# Fitting an antibody to the RelE toxin

A methionine sits at the heart of this site on RelE, an addiction module toxin. On one side of it lies a patch of hydrophobic side chains, and on the other are loops bearing an arginine and two aspartates. The binder is an antibody Fv, the paired variable domains of a heavy and a light chain. All structures and binding effects here come from computation, not from measurement.

Target sequence: MGKIEKQLRKIPEKYRERVFSAIGQLMARDFSALDRKQLKRFENIFRIRIGNYRIIYHDDGDKIILKAIRRRNEATYNDF

Starting design: VH: DVQLQESGPSLVKPSQTLSLTCSVTGDDSIFDQWSWIRKFPGNRLEYMGYVIFNNYKNYNPSLKSRISITRDTSKNQYYLDLNSVTTEDTATYYCANLSNGYWGQGTLVTVSA VL: DIVLTQSPATLSVTPGNSVSLSCRASQSVGNRLHWYQQKSHESPRLLIKFASKRLSGIPSRFSGSGSGTDFTLSINSVETEDFGMYFCQQDTKPRLTFGGGTKLEIK

Numbering is sequential along each chain. Antibody residues are marked heavy or light, and unmarked residues belong to RelE.

At the start, heavy Phe31 nestles against that methionine, Met27, along with Ile4, Leu8, Ile23 and Leu66. The second heavy-chain binding loop, CDR-H2, follows the helix from Phe20 to Ala28, while the light chain meets Arg29, Asp30 and Asp62. Each round makes replacements in the best design so far, called the template, and is judged against it.

## The charged loops

Round 1 tries light R32K/P94S, and predicted binding is reduced. Light Arg32 lies against Arg29, despite their like charges, and hydrogen-bonds to the backbone of Gly61. Lysine keeps the charge but loses the bond and only grazes Arg29. Serine gives up the contact of light Pro94 with Asp30, and heavy Tyr56 also stops packing there. Either replacement could be responsible.

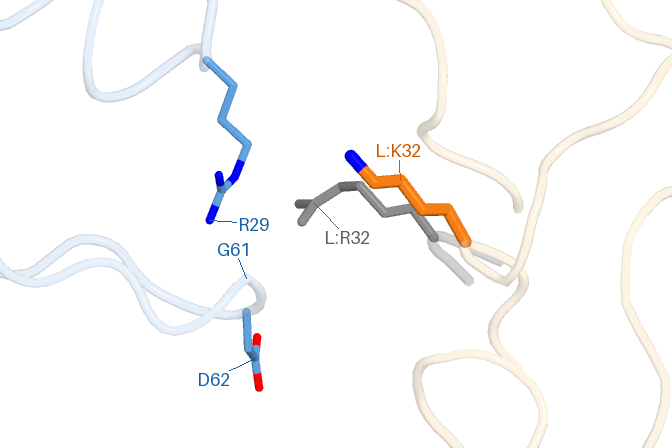
Light R32K near Arg29, Gly61 and Asp62, with the old side chain gray, the new one orange and target residues blue. Dashes in these pictures mark polar contacts in a single prediction; some don't hold up in repeat predictions, and the text doesn't count them.

## The heavy chain around the helix

Round 2 makes heavy N54G, and the predicted effect is positive. The asparagine has no steady target contact, whereas glycine brushes Phe20 and Ser21, and neighboring heavy Phe53 now reaches Leu8. Removing the side chain may let the loop settle against the hydrophobic patch, although some contacts go, including the hydrogen bond from heavy Gln33 to the Met27 backbone. This design becomes the template.

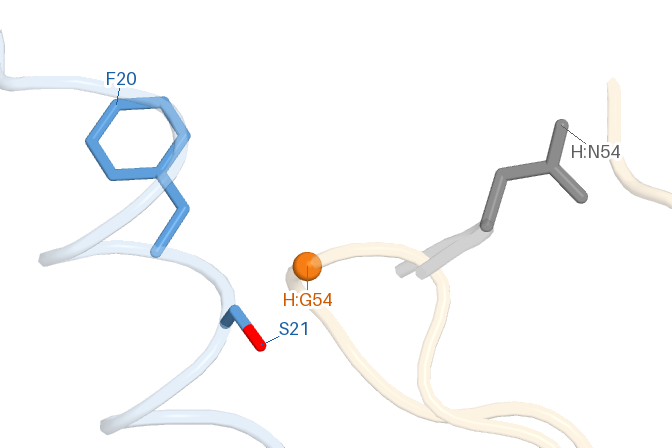
Heavy N54G beside Phe20 and Ser21, with the old binder laid onto the new pose.

Round 3 pairs heavy Q33E with light R54S and is inferior by the score. Neither position holds a steady contact with RelE before or after, so the contacts do not explain the result.

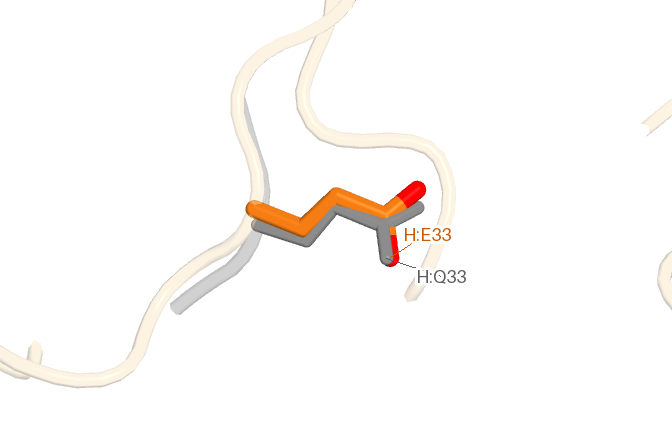
Heavy Q33E, with no target residue close enough to draw.

With heavy F53Y in round 4, the antibody is predicted to bind more weakly. Tyrosine touches Leu8, Phe20 and Ile23 just as phenylalanine does. Its hydroxyl may be less welcome among these nonpolar neighbors in this template, but no lost contact accounts for the drop.

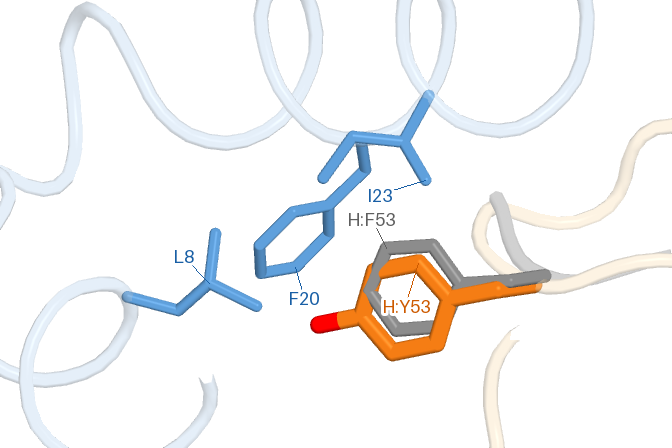
Heavy F53Y among Leu8, Phe20 and Ile23.

Round 5 introduces heavy S99D, and predicted binding is essentially unchanged. Neither serine nor aspartate engages the target from this CDR-H3 position. Elsewhere, light Lys93 gains contact with Ala28 while light Pro94 loses Asp30. The template keeps its serine.

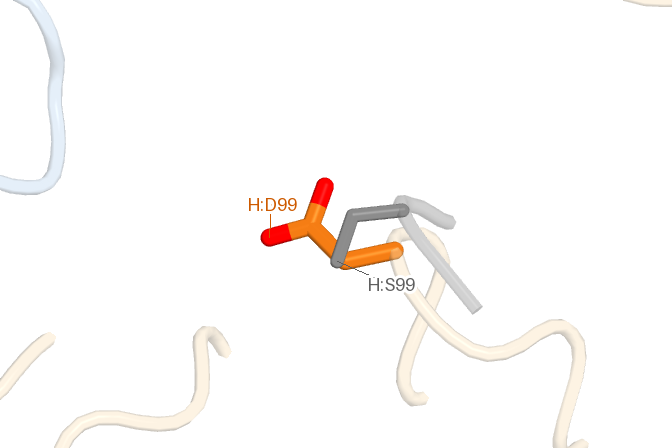
Heavy S99D, with no target residue within drawing range.

Round 6 combines heavy I52A with light K53R, which is predicted to be advantageous. Heavy Ile52 rests on Met27 and Ala28, while the smaller alanine sits against Gly24. Heavy Gln33 regains its bond to the Met27 backbone and, with heavy Tyr50, packs against Ala28, which heavy Tyr56 leaves. Less bulk may give those neighbors room to approach the helix.

Light Arg53 preserves the lysine's salt bridge to Asp62. The gain cannot be assigned to either replacement alone, and both enter the template.

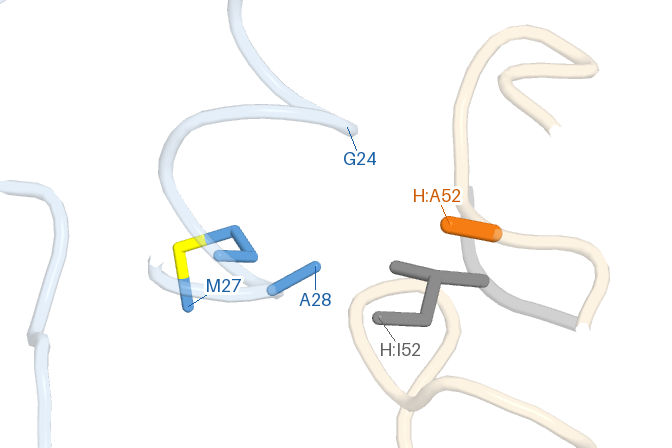
Heavy I52A alongside Gly24, Met27 and Ala28.

## Where the helix meets Asp30

In round 7, heavy Y56V with light P94S is predicted to be severely damaging. Heavy Tyr56 stretches across Gly24 and Gln25 to hydrogen-bond with Asp30. Valine touches Ser21, Gly24 and Gln25, but has neither the reach nor the hydroxyl for that bond. With light Pro94 also replaced, both chains lose their hold on Asp30, a plausible source of the penalty.

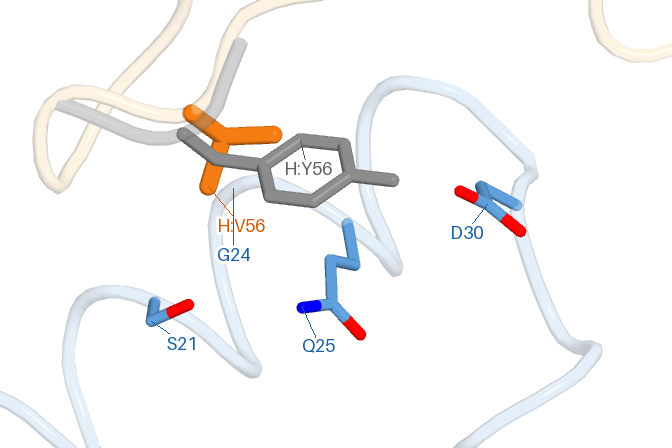
Heavy Y56V with Ser21, Gly24, Gln25 and Asp30.

Round 8 tests heavy Y56L with light F50W, and predicted binding is greatly reduced. The complex cannot be modelled reliably, so its new contacts are unknown. Leucine cannot supply the tyrosine's hydrogen bond, and tryptophan may crowd the spot where light Phe50 meets Asp62.

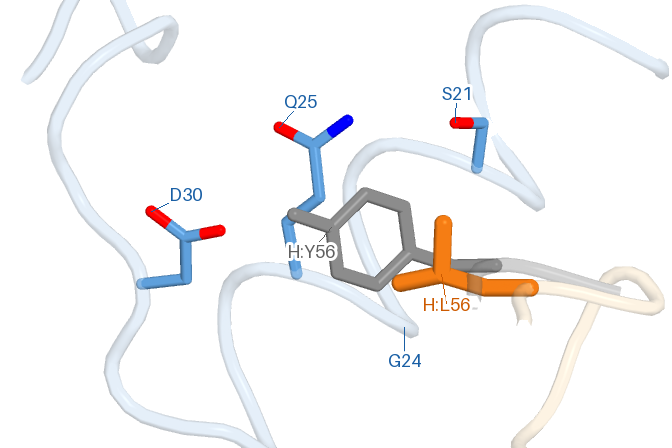
Heavy Y56L near Ser21, Gly24, Gln25 and Asp30.

## The hydrophobic patch

Round 9 revisits heavy F53Y/S99D, now together, and the pair is predicted to be tolerated, with no clear gain or loss. Tyrosine keeps Phe20 and Ile23 but loses Leu8, and aspartate just skims Met27. The contacts do not show whether the aspartate or the newer template offsets tyrosine's earlier cost. Neither replacement is kept.

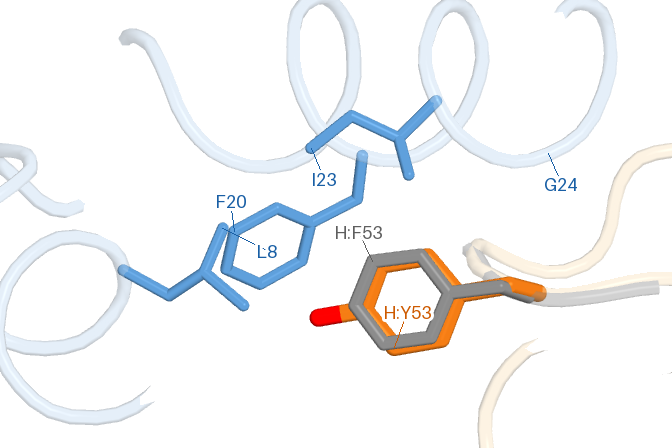
Heavy F53Y with Leu8, Phe20, Ile23 and Gly24.

For heavy F53I with light R32N in round 10, the predicted effect is strongly negative. Isoleucine still meets Phe20 and Ile23 but misses Leu8, suggesting that shape matters as well as hydrophobicity. Asparagine loses the contacts of light Arg32 with Arg29 and Gly61, and heavy Phe31 slips off Met27. Both ends of the interface may share the cost.

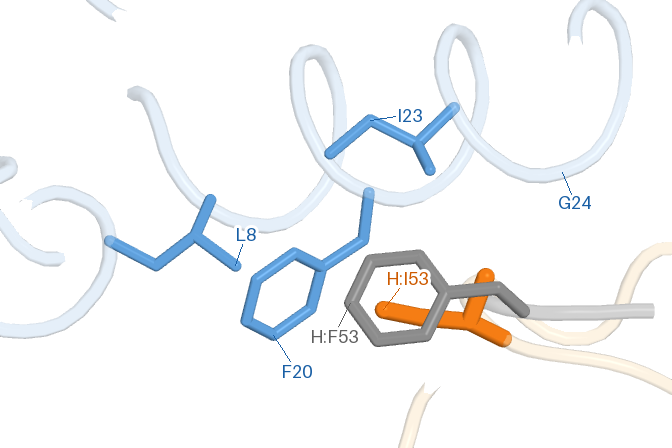
Heavy F53I facing Leu8, Phe20, Ile23 and Gly24.

Round 11 brings heavy F31L and light F50V, and the design is predicted to bind more weakly. Leucine retains Met27 and Leu66 but lets go of Ile4, Leu8 and Ile23. Valine still touches Asp62, as light Phe50 does. Poorer coverage of the patch is the likelier cause, though it is not tested alone.

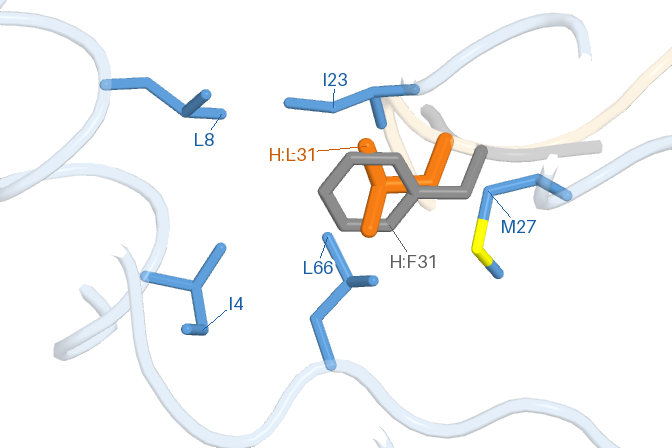
Heavy F31L with Ile4, Leu8, Ile23, Met27 and Leu66.

Heavy F31Y/F53Q, in round 12, is far inferior by the score. Both replacements add polarity, and the antibody shifts on the target. Heavy Tyr31 keeps none of the phenylalanine's contacts, while heavy Gln53 leaves Leu8, Phe20 and Ile23 for Ile65 and Leu66, bonding to the latter's backbone. That bond seems poor compensation for the lost aromatic packing.

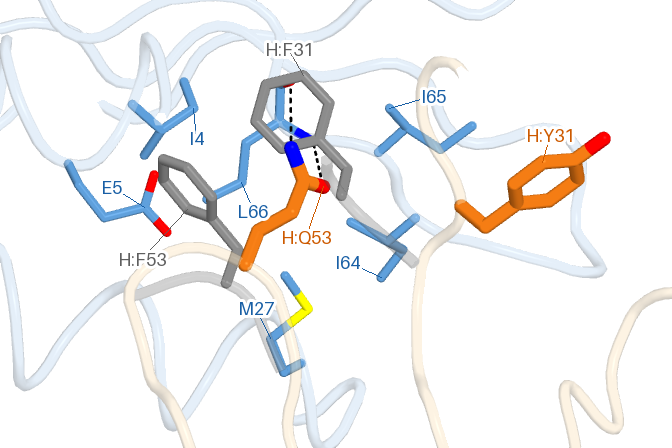
Heavy F31Y/F53Q near Ile4, Met27, Ile65 and Leu66, with the old binder laid onto the new pose.

## Across the helix and loops

Round 13 makes heavy A52N and light P94H, and predicted binding is reduced. Asparagine keeps alanine's contact with Gly24 and adds a hydrogen bond to its backbone, while histidine takes proline's place against Asp30. However, heavy Gln33 loses Met27 and Ala28. As with isoleucine, a larger side chain at heavy position 52 may disturb this neighbor.

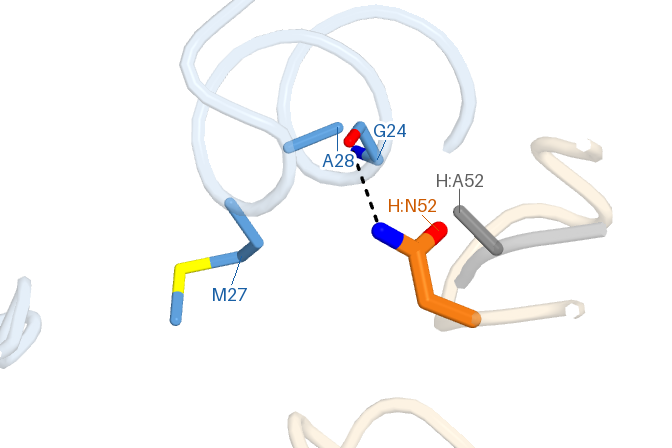
Heavy A52N beside Gly24, Met27 and Ala28.

Light R32S/R53F, in round 14, is predicted to be highly damaging. No trustworthy binding arrangement emerges, so only the old contacts offer clues. Serine is probably too short to reach Gly61, and phenylalanine cannot form a salt bridge with Asp62.

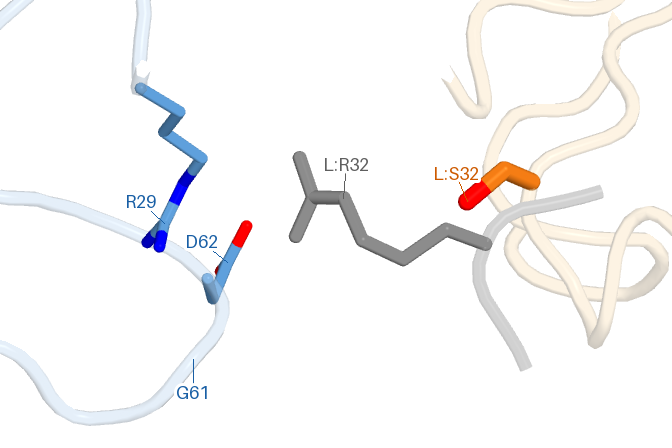
Light R32S near Arg29, Gly61 and Asp62.

Round 15 tries heavy F53W/G54A, and the antibody is predicted to bind much more weakly. Tryptophan retains Leu8, Phe20 and Ile23, and alanine rests on Phe20 where glycine only brushes it, but heavy Ala52 loses Gly24. These modest changes do not fully explain so large a drop, although added bulk could keep the loop from seating closely.

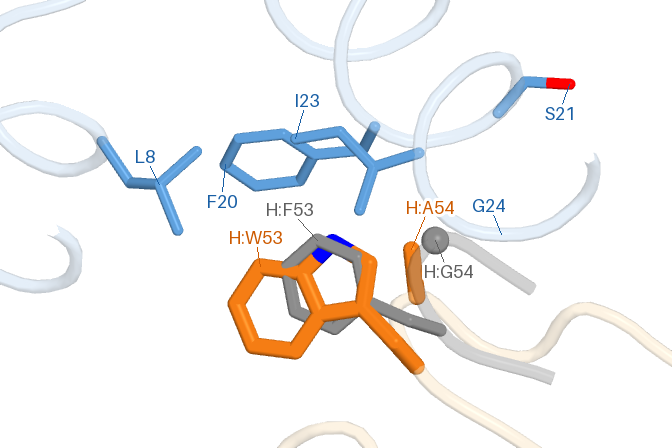
Heavy F53W/G54A with Leu8, Phe20, Ser21, Ile23 and Gly24.

## The whole interface

The best design is the template from round 6, carrying heavy I52A/N54G and light K53R. Its predicted binding is greatly improved over the start, and its interface is modelled with confidence.

Final design: VH: DVQLQESGPSLVKPSQTLSLTCSVTGDDSIFDQWSWIRKFPGNRLEYMGYVAFGNYKNYNPSLKSRISITRDTSKNQYYLDLNSVTTEDTATYYCANLSNGYWGQGTLVTVSA VL: DIVLTQSPATLSVTPGNSVSLSCRASQSVGNRLHWYQQKSHESPRLLIKFASRRLSGIPSRFSGSGSGTDFTLSINSVETEDFGMYFCQQDTKPRLTFGGGTKLEIK

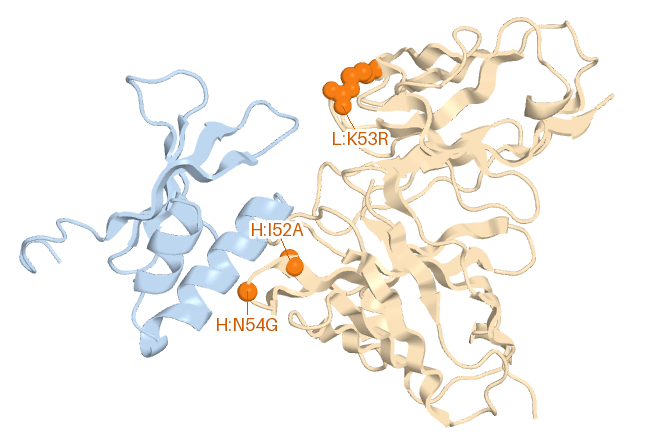
The final complex, with RelE pale blue, the antibody pale orange and side chains that differ from the start as orange spheres.

The predictions favor phenylalanine at heavy positions 31 and 53 to cover the hydrophobic patch, with small residues, heavy Ala52 and Gly54, flanking the second ring. Along the helix, the favored design has heavy Gln33 bonding to the Met27 backbone and heavy Tyr50 against Ala28.

At the loops, the predictions favor heavy Tyr56 and light Pro94 against Asp30, and a long light Arg32 reaching the Gly61 backbone. Asp62 is met by light Phe50 and the positive charges of light Lys49 and light Arg53.

Much of the evidence comes from paired replacements, so individual preferences remain tentative. Taken together, the predictions argue against shrinking the aromatic side chains or making the two phenylalanines polar, adding bulk around heavy Phe53, and removing the partners of Asp30, Gly61 and Asp62.